The starting design is a nanobody of 114 residues, with this sequence: QVQLVESGGGLVQAEGSLRLSCLVSGDTSIFPLMGWYRQAPGKQREFVARIENNGGTEYADSVRGRFTISKDNSKKTLYLQMGSLQPEDTAVYYCRLISIFDYWGQGTQVTVSS

Its target is a Mycobacterium membrane protein from Gordonia crocea, or possibly one domain of it: MAVLGVAALSPSLLAVGPAHAFGETSVTYYAVSDMPHNGSWTWYDANSRPTTLKFATFFSQRADGKWFAQQTVLTRSTDPRIGMTFASRGQYAGCRVYLNGNRIRVNVARTKKKDATVTC

Computed backbone of the complex, before any changes:
């Protein structure tokens, strides 16, 4: 069978998520705020237990001026709990969740006051 | 883009020590999950050590107690301190950074002579 060239045609799409080749599941939580210093950010760790960062400080800024951060969890669980809650100190809170590199959730919360809070 | 460059490999006698370094360059908006993996001749690449952003570490059973993973965020550098090296530790060692995307360095050869 001369399928060597065919298998090589898809190497750029192999392991869409970073952990697939090692029996791992990768979950990446992405949070966005209009402020660099924020409130609590909770997500599920590798053992499906909630982990909280009480005063999330973001060090990276997008071209649109919003601040962001990521948390990546590697797990060997076959049914991991997946979710996050993030409280901005400002008027804008965004979240995204990536499972093995694929974005599976997106949400945005806005408020005219402070402490916009979003759940993915 | 993110780039990872390993260094510090070489030839060392059994029971010796080496420290591997992995310099992270490019647009690293965060310092997420990082680790070391290795691939011995004729074998599949295997996990060695991992460090989380909060400082938590995990080690393969074969290296626990002998190897120490650490990082210096100000220098954007991941380290692997390898002690009590044995011939079975001979491999190409790879730095890995895991975020939305999966980044690997080109590897550094470690050879432990008996």
């Amino acid at each position: 069978m001369a399928v060597l060239g065919v298998a090589a045609l898809s190497p750029s799409l192999l392991a869409v998520g970073p952990a697939h080749a090692f029996g791992e599941t990768s979950v990446t939580y992405y949070a966005v705020s209009d402020m660099p210093h924020n409130g609590s950010w909770t997500w599920y760790d590798a053992n499906s237990r909630p982990t909280t960062l009480k005063f999330a400080t973001f060090f990276s800024q997008r071209a649109d001026g919003k601040w962001f951060a990521q948390q990546t969890v590697l797990t060997r669980s076959t049914d991991p709990r997946i979710g996050m809650t993030f409280a901005s100190r400002g008027q804008y809170a965004g979240c995204r969740v990536y499972l093995n590199g694929n974005r599976i959730r997106v949400n945005v919360a806005r408020t005219k006051k402070k402490d916009a809070t979003v759940t993915c | 883009q993110v780039q990872l460059v390993e260094s510090g490999g070489g030839l060392v006698q059994a029971e010796g020590s080496l420290r591997l370094s992995c310099l992270v360059s490019g647009d690293t908006s965060i310092f997420p999950l990082m680790g070391w993996y290795r691939q011995a001749p004729g074998k599949q690449r295997e996990f060695v050590a991992r460090i989380e952003n909060n400082g938590g570490t995990e080690y393969a059973d074969s290296v626990r107690g002998r190897f120490t993973i650490s990082k210096d965020n100000s220098k954007k550098t991941l380290y692997l301190q390898m002690g009590s090296l044995q011939p079975e530790d001979t491999a190409v060692y790879y730095c890995r950074l895991i975020s939305i995307f999966d980044y690997w360095g080109q590897g550094t050869q470690v050879t432990v002579s008996s």

Every structure and binding outcome here comes from prediction, not measurement. Numbering runs sequentially along each chain rather than by an antibody scheme.

The nanobody sits across several target strands and neighbouring loops. Its Leu33 (CDR1) lies against target Thr72 and Leu74. In CDR3, Ile98 also meets target Leu74, the Ser99 backbone hydrogen-bonds to target Thr28, Ile100 rests on target Thr28 and Tyr98, and Asp102 touches target Pro18.

Binder Arg50 (CDR2) and Arg96 (CDR3) both form salt bridges with target Glu24. Arg96 also joins framework residues Tyr37 and Trp104 around target Phe22. Each trial modifies the parent sequence, meaning the best design so far.

## Trial 1: Position 101

The CDR3 replacement F101Y has an essentially neutral predicted effect and is not kept. Neither aromatic ring makes a steady target contact. The pose shifts, giving binder Leu4 a backbone hydrogen bond to target Ser12 while taking binder Tyr37 and Arg96 off target Phe22, changes that may offset each other.

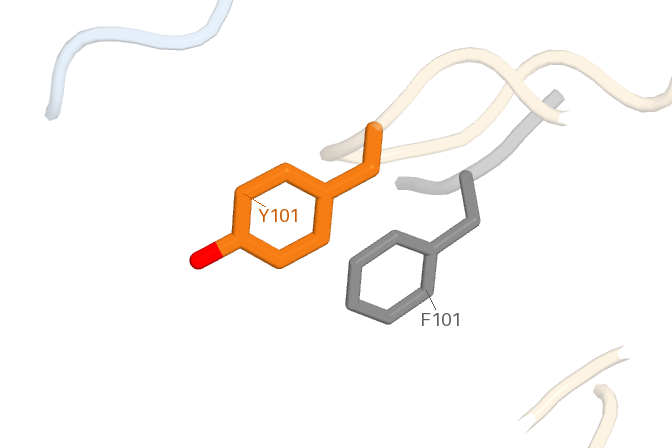
F101Y, with the old side chain gray and the new one orange; target residues, blue in close-ups, are too distant to appear here. Dashes in these pictures mark polar contacts in a single prediction; the text follows the consensus of the predictions, so the two can differ.

## Trial 2: Positions 30, 99 and 100

For I30V, S99Q and I100V together, the predicted effect is negative. Ile30 in CDR1 has no steady partner, but Ser99 and Ile100 both engage target Thr28. Disturbing that pair is a plausible cause, although the variant has no reliable pose to confirm it.

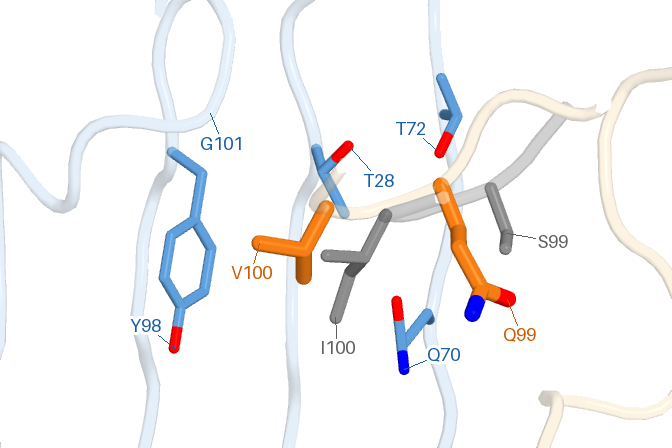
I100V and S99Q, with target Thr28, Gln70, Thr72 and Tyr98.

## Trial 3: Positions 30 and 102

Pairing I30M with D102G has a negative predicted effect. Glycine removes the side chain beside target Pro18 and may loosen CDR3. The variant cannot be placed with confidence, so its contacts are unknown.

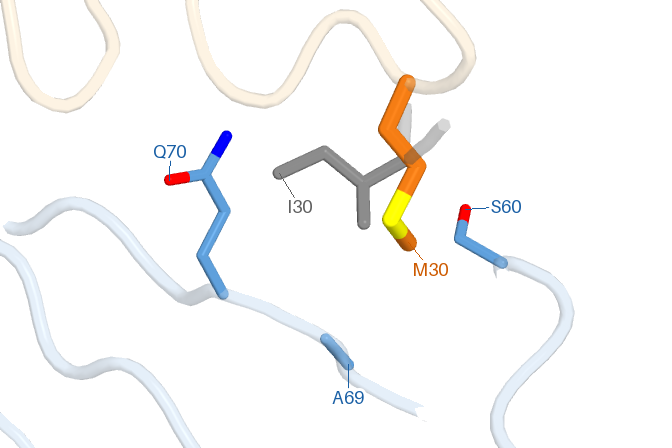
I30M, with target Ser60, Ala69 and Gln70.

## Trial 4: Positions 30, 50 and 100

I30N, R50K and I100L give a negative predicted effect. Lysine keeps the charge that pairs Arg50 with target Glu24, but offers fewer hydrogen bonds, and leucine reshapes the side chain facing target Thr28. Without a dependable pose, no single replacement can be blamed.

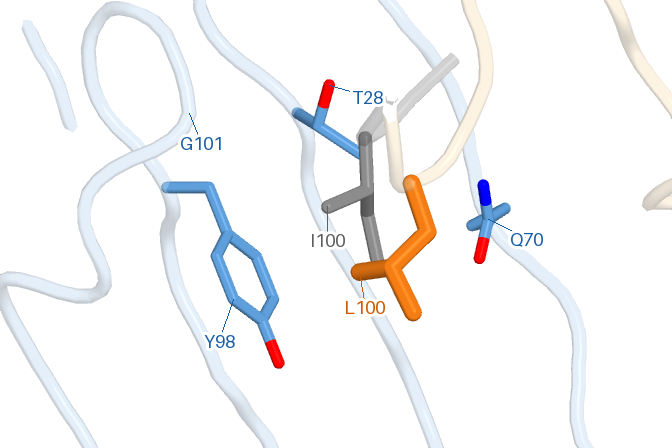
I100L, with target Thr28, Gln70 and Tyr98.

## Trial 5: Positions 29 and 100

With S29R and I100M, the predicted effect is negative. Arginine adds bulk and charge where Ser29 only grazes target Ser60 and Phe68, while flexible methionine replaces a compact side chain on target Tyr98. The pose is too uncertain to show which matters.

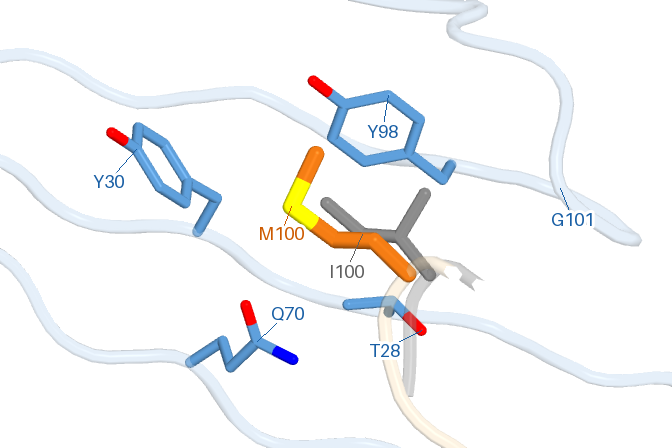
I100M, with target Thr28, Tyr30, Gln70 and Tyr98.

## Trial 6: Position 33

L33I, in CDR1, has a positive predicted effect and enters the parent sequence. Isoleucine keeps leucine's contacts with target Thr72 and Leu74 and adds Val73 between them. Since the two side chains are equal in size, the gain probably reflects shape: branching nearer the backbone seems to fit this strand better.

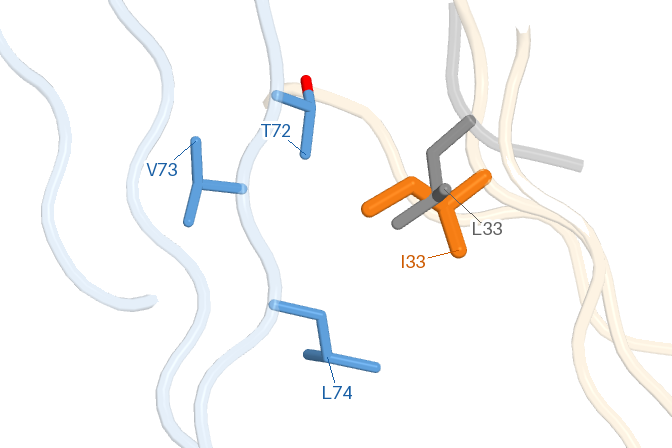
L33I, with target Thr72, Val73 and Leu74.

## Trial 7: Positions 96 and 102

R96N and D102N together have a negative predicted effect. The salt bridge to target Glu24 and the contact with target Pro18 disappear, and neither asparagine finds a steady partner. As the pose shifts, binder Tyr37, Arg45 and Trp104 all leave target Phe22, suggesting that these CDR3 contacts help seat the framework.

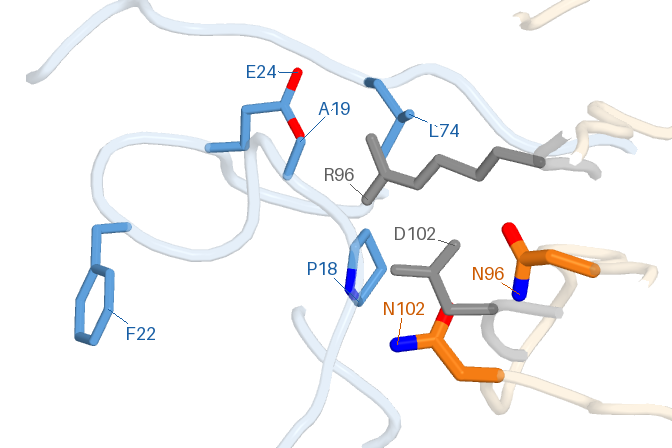
R96N and D102N, with target Pro18, Phe22 and Glu24.

## Trial 8: Position 100

For I100L alone, the predicted effect is negative. In the parent sequence, Ile100 touches target Thr28, Gln70 and Tyr98, whereas leucine retains only Tyr98. Neighbouring binder Ser99 also loses its backbone hydrogen bond to target Thr28, so isoleucine's shape appears to help hold CDR3 against that strand.

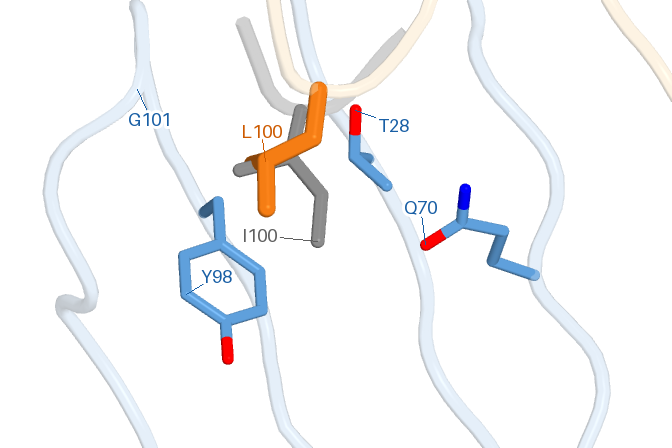
I100L, with target Thr28, Gln70, Tyr98 and Gly101.

## Trial 9: Positions 29, 30 and 101

S29G, I30S and F101Y have a positive predicted effect, and all three are carried forward. Where Ile30 leans on target Phe59, serine lies against target Ala69 and Gln70 and hydrogen-bonds to the Gln70 backbone. Binder Asn53 also gains a hydrogen bond to target Gln71.

Binder positions 29 and 101 only brush the target before and after. Ser30 is therefore the likeliest contributor, though this trial does not isolate it.

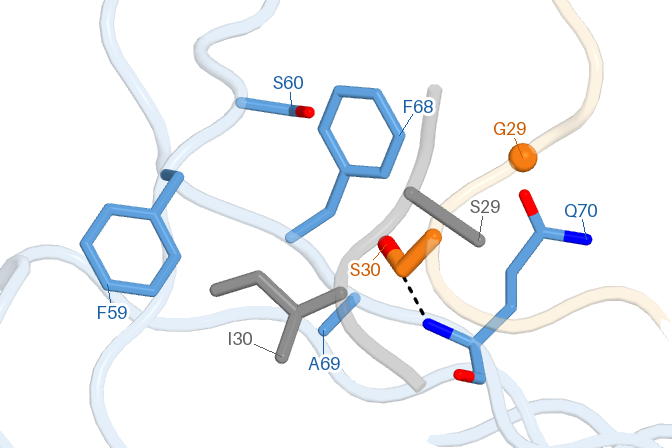
I30S and S29G, with target Phe59, Ala69 and Gln70.

## Trial 10: Positions 31 and 98

When F31N joins I98V, the predicted effect is positive, and both enter the parent sequence. Phe31 simply rests against target Gln71. Asparagine keeps that contact and adds hydrogen bonds to Gln71 and the target Gln70 backbone, so its amide seems well matched to this polar stretch.

Val98 touches target Leu74, as isoleucine does. Binder Asn53 loses its hydrogen bond and Ser30 leaves target Ala69, losses that the two replacements together apparently outweigh.

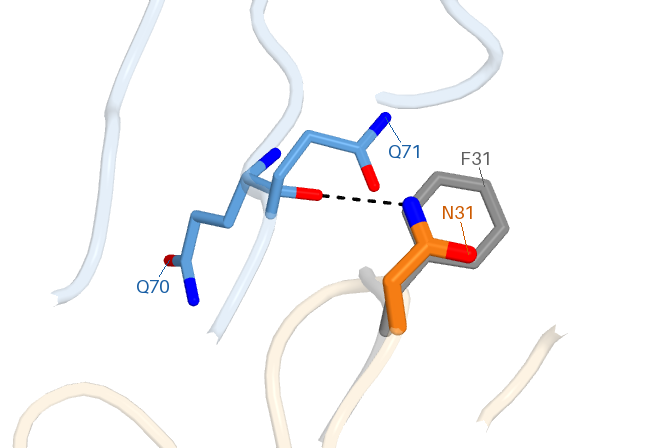
F31N, with target Gln70 and Gln71.

## Trial 11: Position 99

S99R has a strongly negative predicted effect. Arginine keeps the backbone hydrogen bond to target Thr28 and even adds bonds to target Thr72 and Gln70. However, the pose shifts, costing Ser30 its bond to the target backbone and Asn31 its packing against target Gln71. Local gains in CDR3 seem to come at the expense of CDR1.

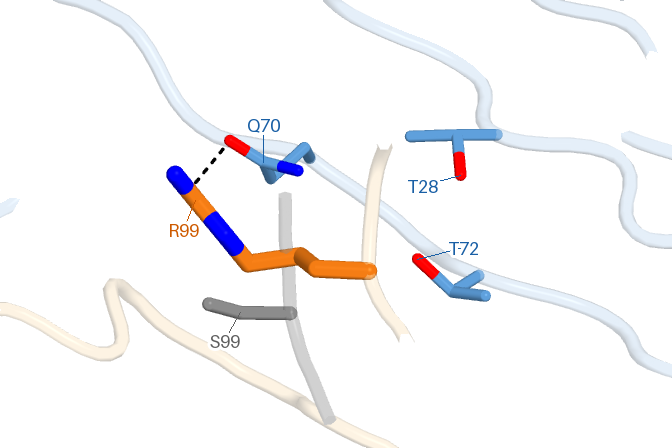
S99R, with target Thr28, Gln70 and Thr72.

## Trial 12: Positions 30, 31 and 50

For S30D, N31L and R50L, the predicted effect is strongly negative. The CDR1 hydrogen bonds to target Gln70 and Gln71 vanish, along with the Arg50 salt bridge to target Glu24. The nanobody adopts a different pose, with Leu50 on target Phe68, probably because two separate polar anchors go at once.

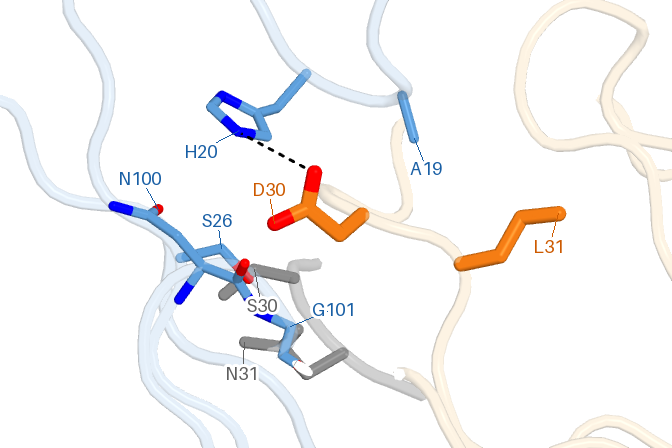
S30D and N31L, with the old binder laid onto the new pose near target Ala19, His20 and Ser26.

## Trial 13: Positions 30 and 100

Combining S30A and I100V produces a large negative predicted effect. Alanine lacks serine's hydroxyl and loses the hydrogen bond to the target Gln70 backbone, while the shorter valine no longer reaches Gln70. Binder Asn31 also lets go of target Gln71. Two small trims thus appear to loosen the hold on the same strand.

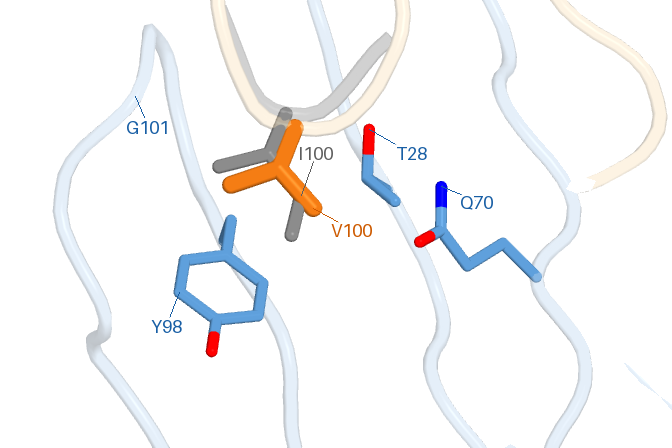
I100V, with target Thr28, Gln70 and Tyr98.

## Trial 14: Positions 58 and 100

E58Q with I100L has a strongly negative predicted effect. In the parent sequence, Glu58 in CDR2 forms a salt bridge with target Arg76, which neutral glutamine cannot keep. Leu100 trades target Thr28 for Tyr30 as the pose shifts. Because leucine alone is unfavourable in an earlier parent sequence, the salt bridge's share is uncertain.

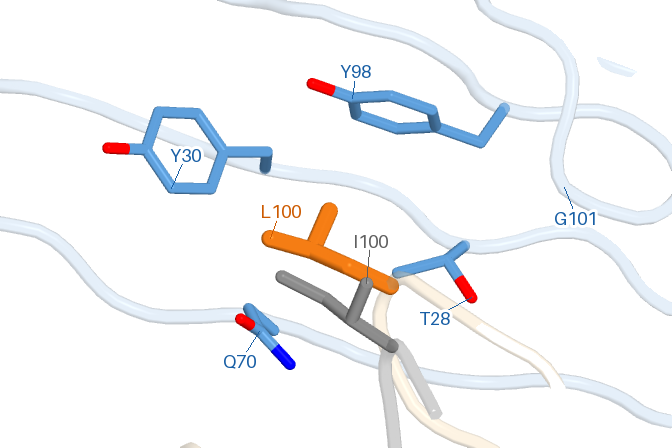
I100L, with target Thr28, Tyr30, Gln70 and Tyr98.

## Trial 15: Positions 33 and 98

With I33T and V98P, the predicted effect is negative by a wide margin. Both new residues hydrogen-bond to target Thr72, but position 33 loses its contact with target Val73. In the shifted pose, Ser30 and Asn31 give up their bonds to target Gln70 and Gln71, and new bonds elsewhere evidently do not compensate.

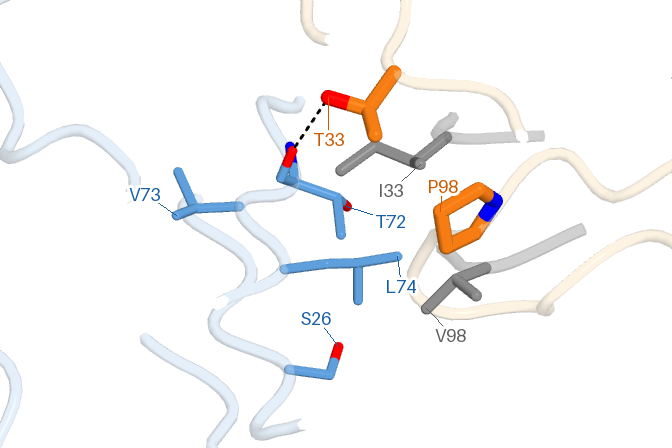
I33T and V98P, with target Thr72, Val73 and Leu74.

## Trial 16: Positions 30, 53 and 58

S30V, N53Y and E58Y have a negative predicted effect. Val30 packs against target Phe68 and Gln70 and bonds to the latter through its own backbone, but neither tyrosine finds a steady partner. The salt bridges from Glu58 to target Arg76 and from Arg50 to target Glu24 both break, and Asn31 leaves target Gln71. The added packing seems a poor exchange.

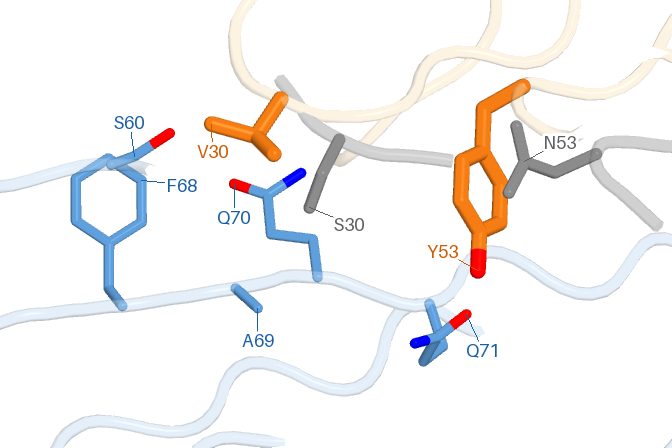
S30V and N53Y, with target Phe68, Gln70 and Gln71.

## Trial 17: Positions 31 and 100

For N31T plus I100P, the predicted effect is strongly negative. Both positions lose all steady contact, including their shared hold on target Gln70, and the nanobody sits differently. Threonine's shorter reach or proline's constrained backbone could be responsible.

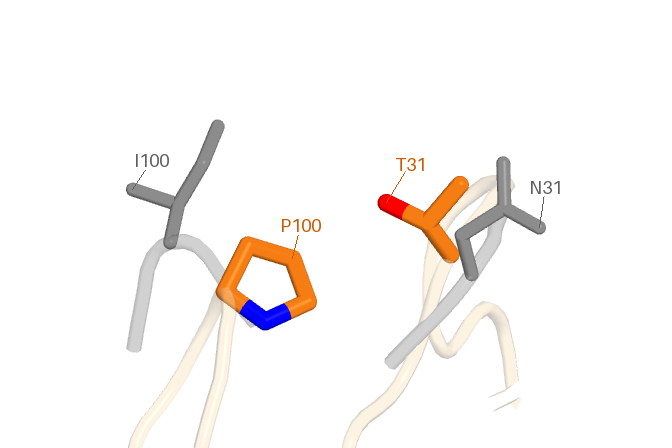
I100P and N31T, with the old binder laid onto the new pose and no target residue near enough to draw.

## Trial 18: Position 30

S30R on its own has a negative predicted effect. Arginine reaches target Phe59 and bonds to target Gln70 through its own backbone. The pose shifts, however, separating Asn31 from target Gln71 and Ile100 from target Gln70. A long side chain here seems to displace other useful contacts.

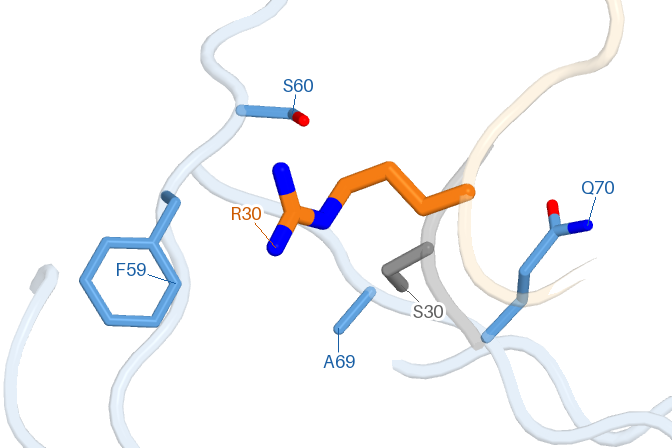
S30R, with target Phe59, Ser60, Ala69 and Gln70.

## Trial 19: Positions 58, 98 and 99

E58T, V98R and S99R give a large negative predicted effect. They remove the charge that pairs with target Arg76, put a bulky cation where valine meets hydrophobic target Leu74, and repeat a replacement that is costly alone. Any of these may contribute, but no trustworthy pose emerges to tell them apart.

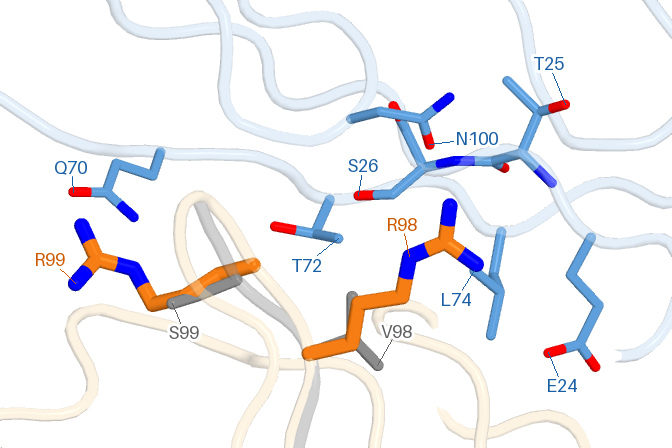
V98R and S99R laid onto the earlier design's pose, with target Glu24, Gln70, Thr72 and Leu74.

## What the target wants

The best design comes from trial 10 and carries S29G, I30S, F31N, L33I, I98V and F101Y. It has a confidently modelled interface and far better predicted binding than the start.

Its sequence is: QVQLVESGGGLVQAEGSLRLSCLVSGDTGSNPIMGWYRQAPGKQREFVARIENNGGTEYADSVRGRFTISKDNSKKTLYLQMGSLQPEDTAVYYCRLVSIYDYWGQGTQVTVSS

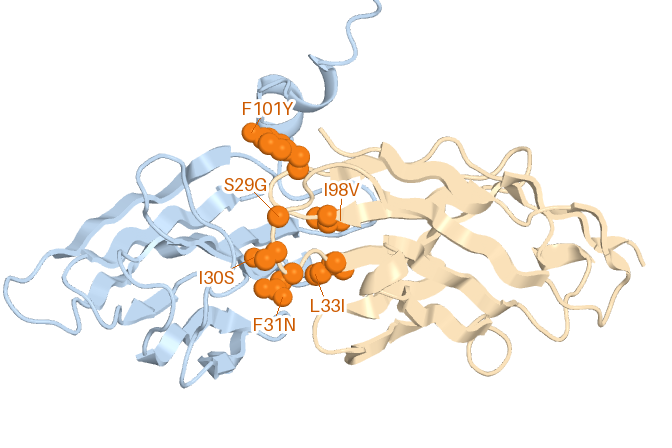
The final complex, with the target pale blue, the binder pale orange and side chains that differ from the start as orange spheres.

The predictions favor a binder that follows the changing chemistry of the target strand from Gln70 to Leu74. Small polar side chains, binder Ser30 and Asn31, supply hydrogen bonds at one end, and compact branched ones, Ile33 and Val98, pack at the other. In CDR3, Ser99 and Ile100 hold target Thr28, with the isoleucine also spanning target Gln70 and Tyr98.

Around this core, the predictions favor keeping binder Arg50 and Arg96 opposite target Glu24, binder Glu58 opposite target Arg76, and framework Tyr37, Arg45 and Trp104 on target Phe22. Support for the charged pairs comes only from combined replacements, and the framework positions are untested.

They disfavor arginine at binder position 30 or 99, leucine at 100, and combinations that remove salt bridges. Above all, they warn against adding a contact at the cost of CDR1's hydrogen bonds to target Gln70 and Gln71.